Side-chain swaps in a minibinder against an Apibacter NUDIX domain-containing protein

The surface covered by the binder comprised an exposed β-strand of the Apibacter NUDIX domain-containing protein and the hydrophobic and charged side chains around it. All structures and binding outcomes described here were computed, and none came from an experiment.

Target sequence: MQPIFKFCPNCKSNHLEYPHGSKIVCLDCNFEYYHNTAGATAVVIQKKDKVLLTIRNKEPKKGYLDLAGGFIDAMETAEQASFRELQEELNISIDTSKLKYINSYPNTYLYKDILYNTIDLFFLYKDDNLSVGDFDPIELKGYVWKNLSEIDLNEIAFDSHKKTLSILKKID

Starting binder, 63 residues: MARRRRTRILRVIVKNPNGNEDEYVFVIDDDDDDDDDDDSLDDFLAFLSRFLGFFDSVSIELQ

Predicted complex (target, then binder):
């Protein structure tokens, strides 16, 4: 775990201690903070025999293939976060009752110079009538519909996504 | 009409020898960087050339 504070946010002391895991303690005022693992969701969207992969337009891993998803906001279920992210990124409105949980895997994600540990929750969403709408060009360079058997895992941005797609390749 | 950057969508259908088709949809920005060509199109072509042998068709749609 890399330090995220140079000074205590409560008393401005530089006497910070990282005793274990994600815990941060100020030795001068006893301020405590936990930089906990962030929740993230990712959705494998399947239309007939093809899976939707997005092309990243932001670091980390700009230009690599990705699954639609993102961090889970406070007071959201993973399914609600999946709905929100798919709508924001791809202008797709899904029926969350059709999300099928696959698995979870840990990942690390560098965002604005902070390294996040994440727990990535993966869902499968099958819909043969789904269409990608206008997508957010700030987030995505584009997308591809590709047969699951033909996905090159080396082109996938994150190890957790590679593992999940590998599992799906075995079942399919 | 909302304020817009000049964005275009390039749609590419790649026909594989086994009969499968991959559909790519890619955003191209008009970016006028000092005598440089459109980097978005060059980036996309570099992406395709790295992973594609050849293809039957390219479709271009403007937004």
């Amino acid at each position: 775990m890399q330090p995220i504070f140079k000074f205590c946010p409560n008393c401005k002391s530089n006497h910070l201690e990282y005793p274990h895991g994600s815990k941060i303690v100020c030795l001068d005022c006893n301020f405590e903070y936990y930089h906990n693992t962030a929740g993230a969701t990712a959705v494998v969207i399947q239309k007939k025999d093809k899976v939707l992969l997005t092309i990243r337009n932001k670091e980390p891993k700009k230009g690599y293939l990705d699954l639609a998803g993102g961090f889970i906001d406070a007071m959201e279920t993973a399914e609600q976060a999946s709905f929100r992210e798919l709508q924001e990124e791809l202008n797709i409105s899904i029926d969350t009752s059709k999300l099928k949980y696959i698995n979870s895997y840990p990942n690390t994600y560098l965002y604005k110079d902070i390294l996040y540990n994440t727990i990535d929750l993966f869902f499968l969403y099958k819909d043969d009538n789904l269409s990608v709408g206008d997508f957010d060009p700030i987030e995505l360079k584009g997308y591809v519909w590709k047969n699951l058997s033909e996905i090159d895992l080396n082109e996938i941005a994150f190890d957790s996504h590679k593992k999940t797609l590998s599992i799906l390749k075995k079942i399919d | 009409m909302a304020r817009r950057r000049r964005t275009r969508i390039l749609r590419v259908i790649v026909k594989n020898p086994n009969g499968n088709e991959d559909e790519y949809v890619f955003v191209i920005d008009d970016d006028d960087d000092d005598d440089d060509d459109d980097d978005s199109l060059d980036d996309f072509l570099a992406f395709l050339s790295r992973f594609l042998g050849f293809f039957d068709s390219v479709s271009i749609e403007l937004q």

The binder's second strand paired with the target strand, with Glu23, Val25 and Val27 forming backbone hydrogen bonds to target Trp145, Tyr143 and Lys141, respectively. Phe47 and Phe51 of the binder's helix rested against target Ile55 and Glu155. Each mutant was compared with the template, the best design at that point. Residues belong to the binder unless assigned to the target.

1. Predicted binding by the E21S/D22N mutant resembled that of the template, which was retained. In the second strand, Ser21 kept the backbone hydrogen bond to target Lys50. Asn22 exchanged a salt bridge with target Lys146 for packing on that lysine and a hydrogen bond to the backbone of target Asn147. These contacts, with a new salt bridge between Arg50 and target Glu155, may have offset the loss.

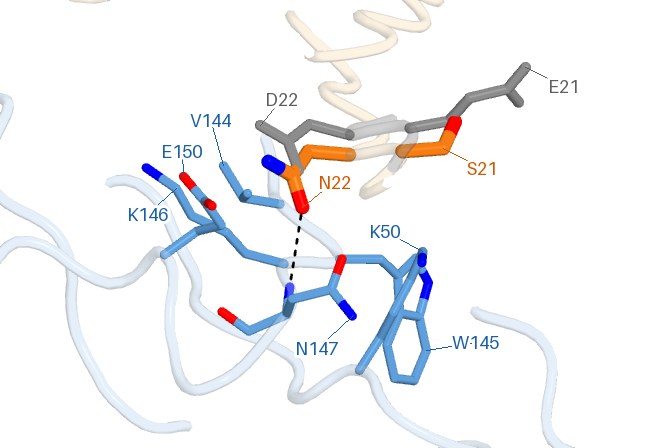
E21S/D22N near target Lys50, Lys146 and Asn147, with old side chains in gray, new ones in orange and target residues in blue. Each close-up shows one of several predicted models, with close polar atoms joined by dashes; a bond that most other predictions lack is treated as absent in the text.

2. When E23A was introduced, predicted affinity fell, and the swap was discarded. Glu23 had paired with target Trp145 through its backbone, but the mutant could not be placed reliably. Alanine retains those backbone groups, so a longer side chain may have helped to support the strand.

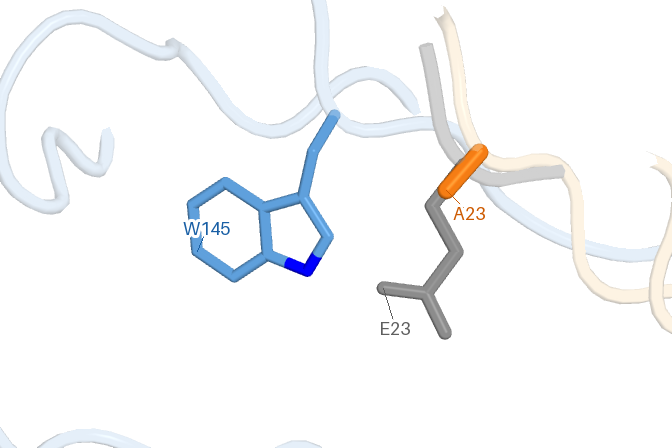
E23A beside target Trp145.

3. The V25L/S40E mutant underperformed the template in modelled binding and was dropped. Val25 had paired with and packed against target Tyr143, while Ser40, in a loop, had only grazed target Lys141. No dependable binding mode emerged. Leucine favors strands less than β-branched valine does, a possible cause, although neither swap was tested alone.

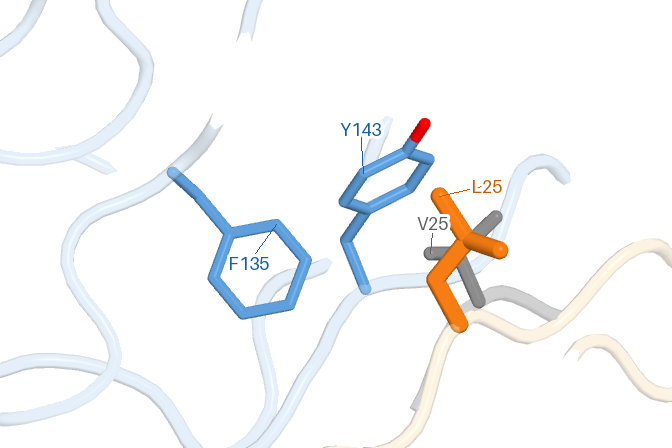
V25L with target Phe135 and Tyr143.

4. Computed binding by the F26A mutant matched that of the template, which stayed in place. The second-strand ring had lain against target Ile55 and Lys141, whereas alanine merely brushed target Phe135, Lys141 and Gly142. The ring's packing therefore appeared dispensable in this background.

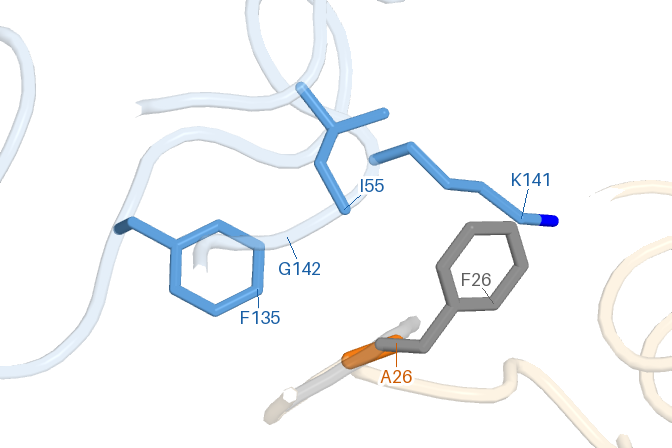
F26A among target Ile55, Phe135, Lys141 and Gly142.

5. With D22N/E23P in the binder, expected affinity fell, and the pair was set aside. Asp22 had formed a salt bridge with target Lys146 and Glu23 had paired with target Trp145, but the mutant's placement was uncertain. Proline was the likelier cause, since it lacks the amide hydrogen used in strand pairing and D22N had been tolerated in mutant 1.

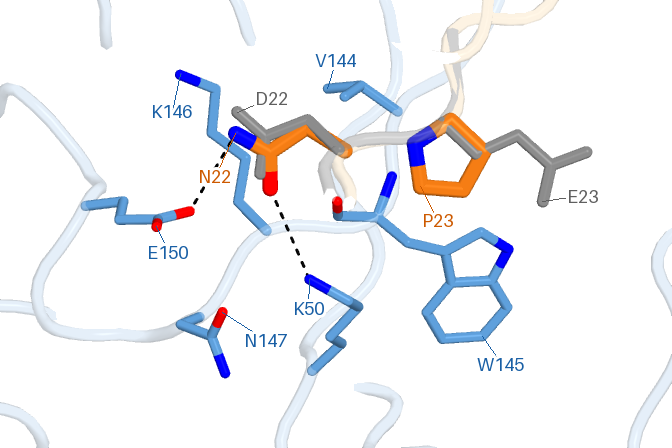
D22N/E23P near target Trp145, Lys146 and Asn147.

6. The E23K/F51L mutant's predicted binding fell short of the template's, and neither swap was kept. The swaps reversed the charge opposite target Trp145 and removed the helix ring that had met target Glu155. Without a reliable model of the complex, their effects could not be separated.

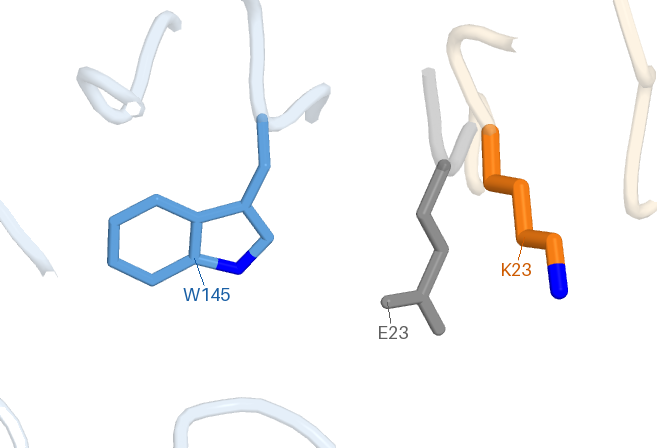
E23K beside target Trp145.

7. Modelled binding by the T7R/V27S mutant surpassed that of the template, and it became the new template. Thr7, in a loop, had made no lasting contact, whereas the longer Arg7 reached target Pro137. Ser27 kept valine's backbone bond to target Lys141 and its packing on target Phe135, but no longer packed on target Pro137 or Lys141. Arg50 also gained a salt bridge with target Glu155. Neither swap could be credited alone.

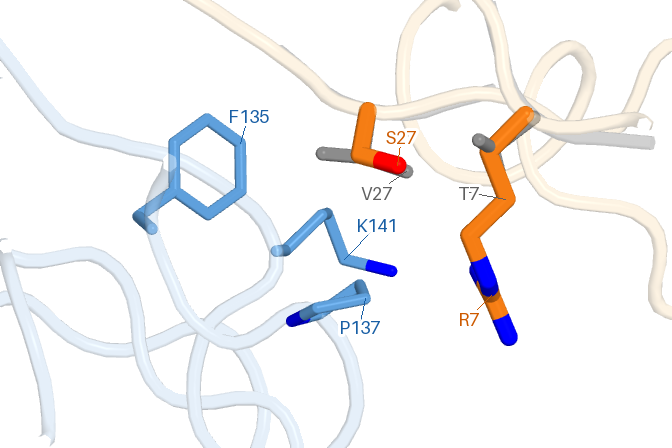
T7R/V27S with target Phe135, Pro137 and Lys141.

8. When E21M/Y24N was introduced, predicted affinity fell sharply, and the mutant was rejected. Glu21 had bonded to target Lys50 through its backbone, and Tyr24 had covered target Val144. The mutant had no trustworthy pose. Small, polar asparagine would plausibly cover a hydrophobic valine poorly, although methionine may also have contributed.

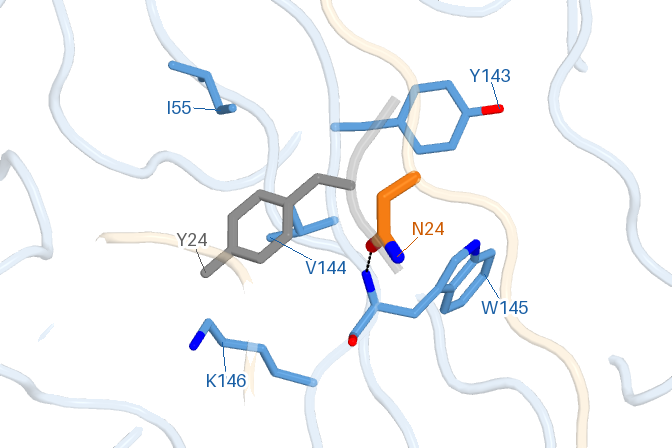
Y24N near target Tyr143, Val144 and Trp145.

9. The Y24F/F26H mutant underperformed the template in computed binding and was not carried forward. Phe24 still covered target Val144, while His26 lay against target Lys141 instead of Ile55. Asp22 stopped packing on target Lys146, and new polar contacts appeared along the strand. Because alanine had been tolerated at position 26, the lost contact with target Ile55 did not readily explain the decline.

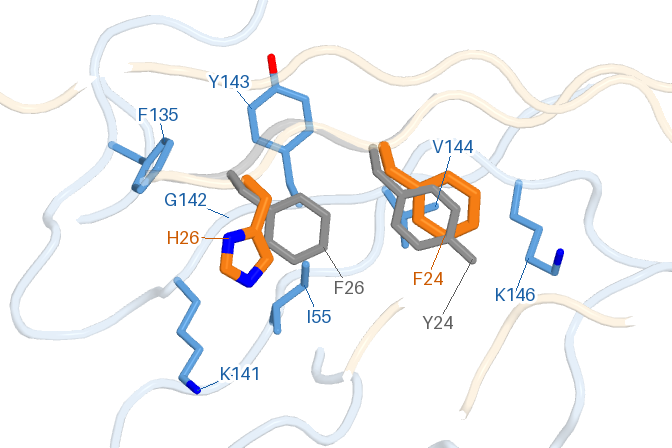
Y24F/F26H with target Ile55, Lys141 and Val144.

10. Predicted binding by the F47H/R50E mutant resembled that of the template, which was kept. In the helix, Phe47 had packed against target Ile55 and Arg50 had paired with target Glu155, yet neither replacement touched the target consistently. Those contacts seemed to add little in this template.

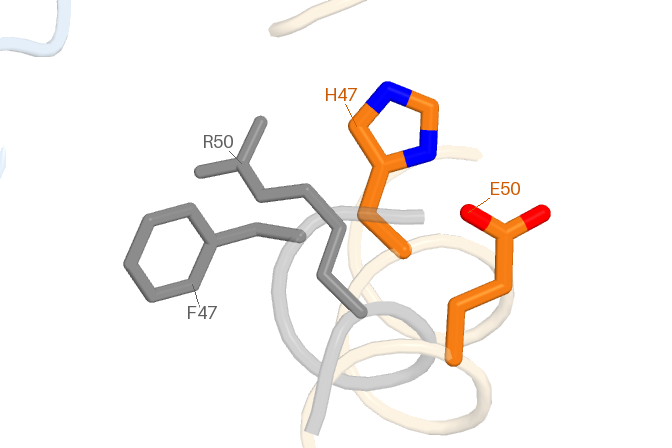
F47H/R50E, with the old binder laid onto the new pose and no target residue near enough to draw.

11. With D43E in the binder, modelled affinity held, and the template was unchanged. Asp43, in the helix, had formed a salt bridge with target Lys141, which the longer glutamate did not maintain. Exposed salt bridges often contribute little because water competes for both charges, as may have happened here.

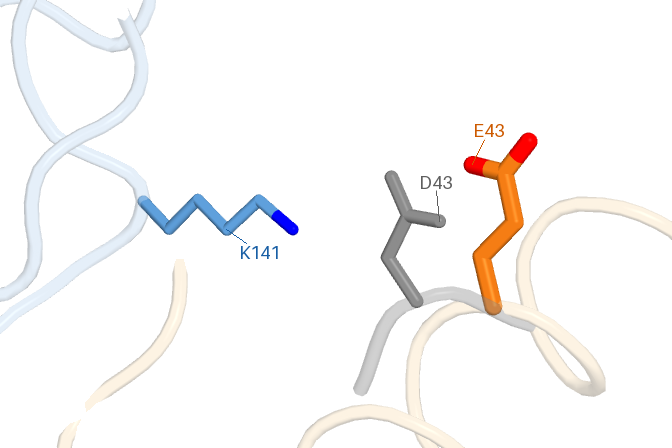
D43E near target Lys141.

12. The D22S/D38E mutant's expected binding paralleled the template's, and it was not adopted. Ser22 replaced the salt bridge and packing at target Lys146 with a hydrogen bond, while loop position 38 made no steady contact before or after. Asn16 and Tyr24 gained hydrogen bonds to target Glu150 and Lys146, respectively. As in mutant 1, a neutral polar residue appeared sufficient at position 22.

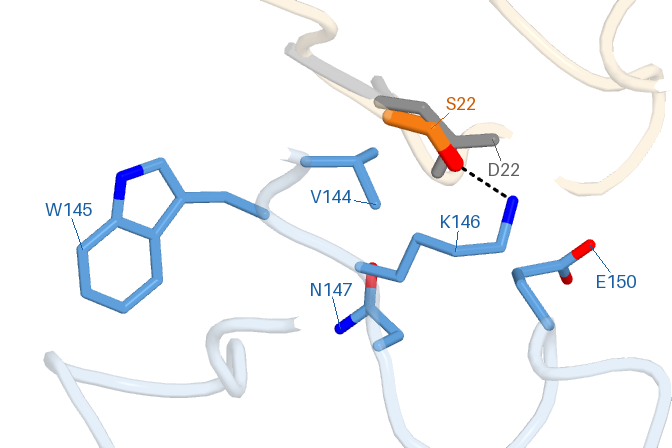
D22S near target Lys146, Asn147 and Glu150.

13. Computed binding by the E21L mutant was similar to that of the template, so glutamate stayed. The hydrogen bond to target Lys50 persisted, as suited a backbone contact. Tolerance of both leucine and serine here pointed to Y24N as the more probable cause of the large loss in mutant 8.

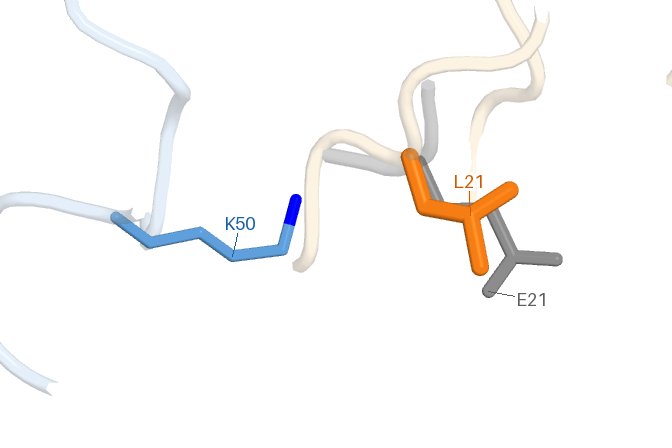
E21L beside target Lys50.

14. When N16K/N20F was introduced, predicted affinity rose, and both swaps entered the template. In the first strand, Asn16 had scarcely reached target Glu150, whereas Lys16 packed against it and formed a salt bridge, despite the nearby positive charge of target Lys146. In the second strand, Phe20 lost asparagine's hydrogen bond to target Glu150 but lay across both that residue and target Asn147. Charge pairing, broader packing or both may have produced the gain.

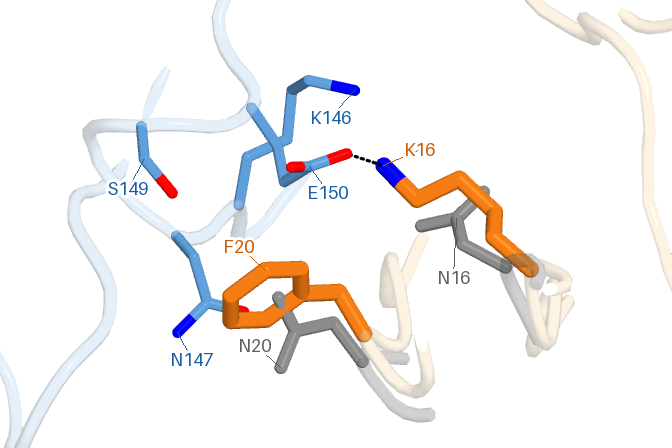
N16K/N20F with target Lys146, Asn147, Ser149 and Glu150.

15. The E21S/E23R mutant paralleled the template in modelled binding and was not retained. The backbone bonds to target Lys50 and Trp145 both survived. Position 23 thus seemed to need no negative charge, and length may have mattered more. This cast suspicion on F51L in mutant 6, although both the template and the basic residue differed there.

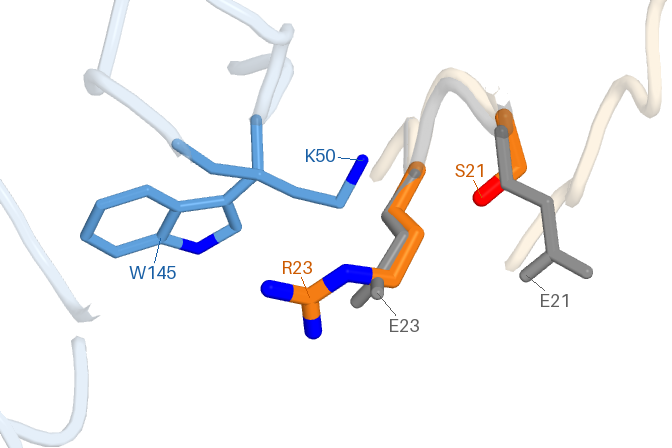
E21S/E23R with target Lys50 and Trp145.

16. Predicted binding by the F44T mutant surpassed that of the template, and the swap was kept. Phe44, in the helix, had made no stable target contact, and Thr44 only skimmed target Lys141. However, Phe47 gained packing on target Gly63 and Lys141, and Phe51 on target Glu155, while Ile9 left target Phe135. The benefit was probably indirect, with the smaller residue letting the helix settle against the target.

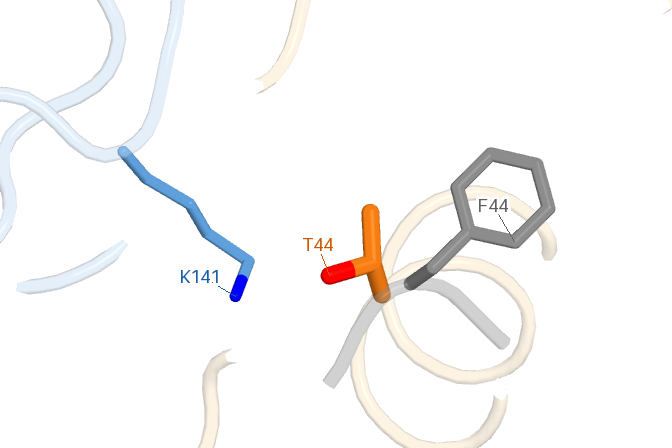
F44T near target Lys141.

The best design carried T7R/N16K/N20F/V27S/F44T. Its predicted binding was far better than that of the starting binder, and its interface was modelled with confidence.

Final sequence: MARRRRRRILRVIVKKPNGFEDEYVFSIDDDDDDDDDDDSLDDTLAFLSRFLGFFDSVSIELQ

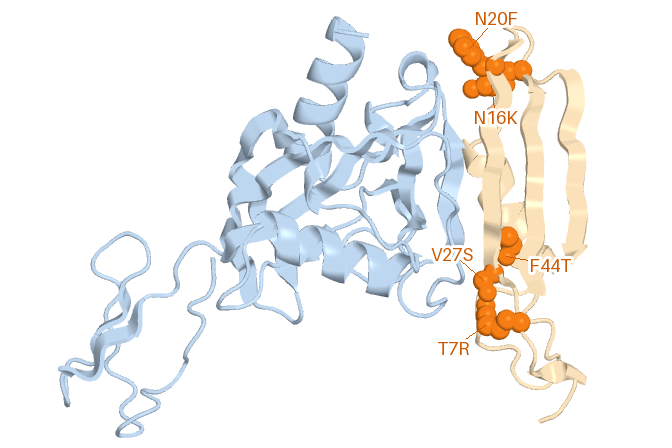
The whole final complex, with the target in pale blue, the binder in pale orange and side chains that differ from the start as orange spheres.

Overall, the predictions favored an intact strand pairing through positions 23, 25 and 27 with target Trp145, Tyr143 and Lys141. Along it, they favored a long side chain such as glutamate or arginine at 23, tyrosine at 24 over target Val144, and valine at 25, although most of this evidence came from paired swaps. At one end they preferred Arg7 with Ser27, near target Pro137 and Phe135, and at the other Lys16 with Phe20, around target Glu150. In the helix they preferred threonine to phenylalanine at 44, and possibly a ring at 51, which finally rested on target Leu65 and Glu155. Positions 21, 22, 38, 43, 47 and 50 tolerated change, and 26 accepted alanine. The predictions argued against alanine or proline at 23, a small polar residue at 24, and the pairs V25L/S40E, E23K/F51L and Y24F/F26H.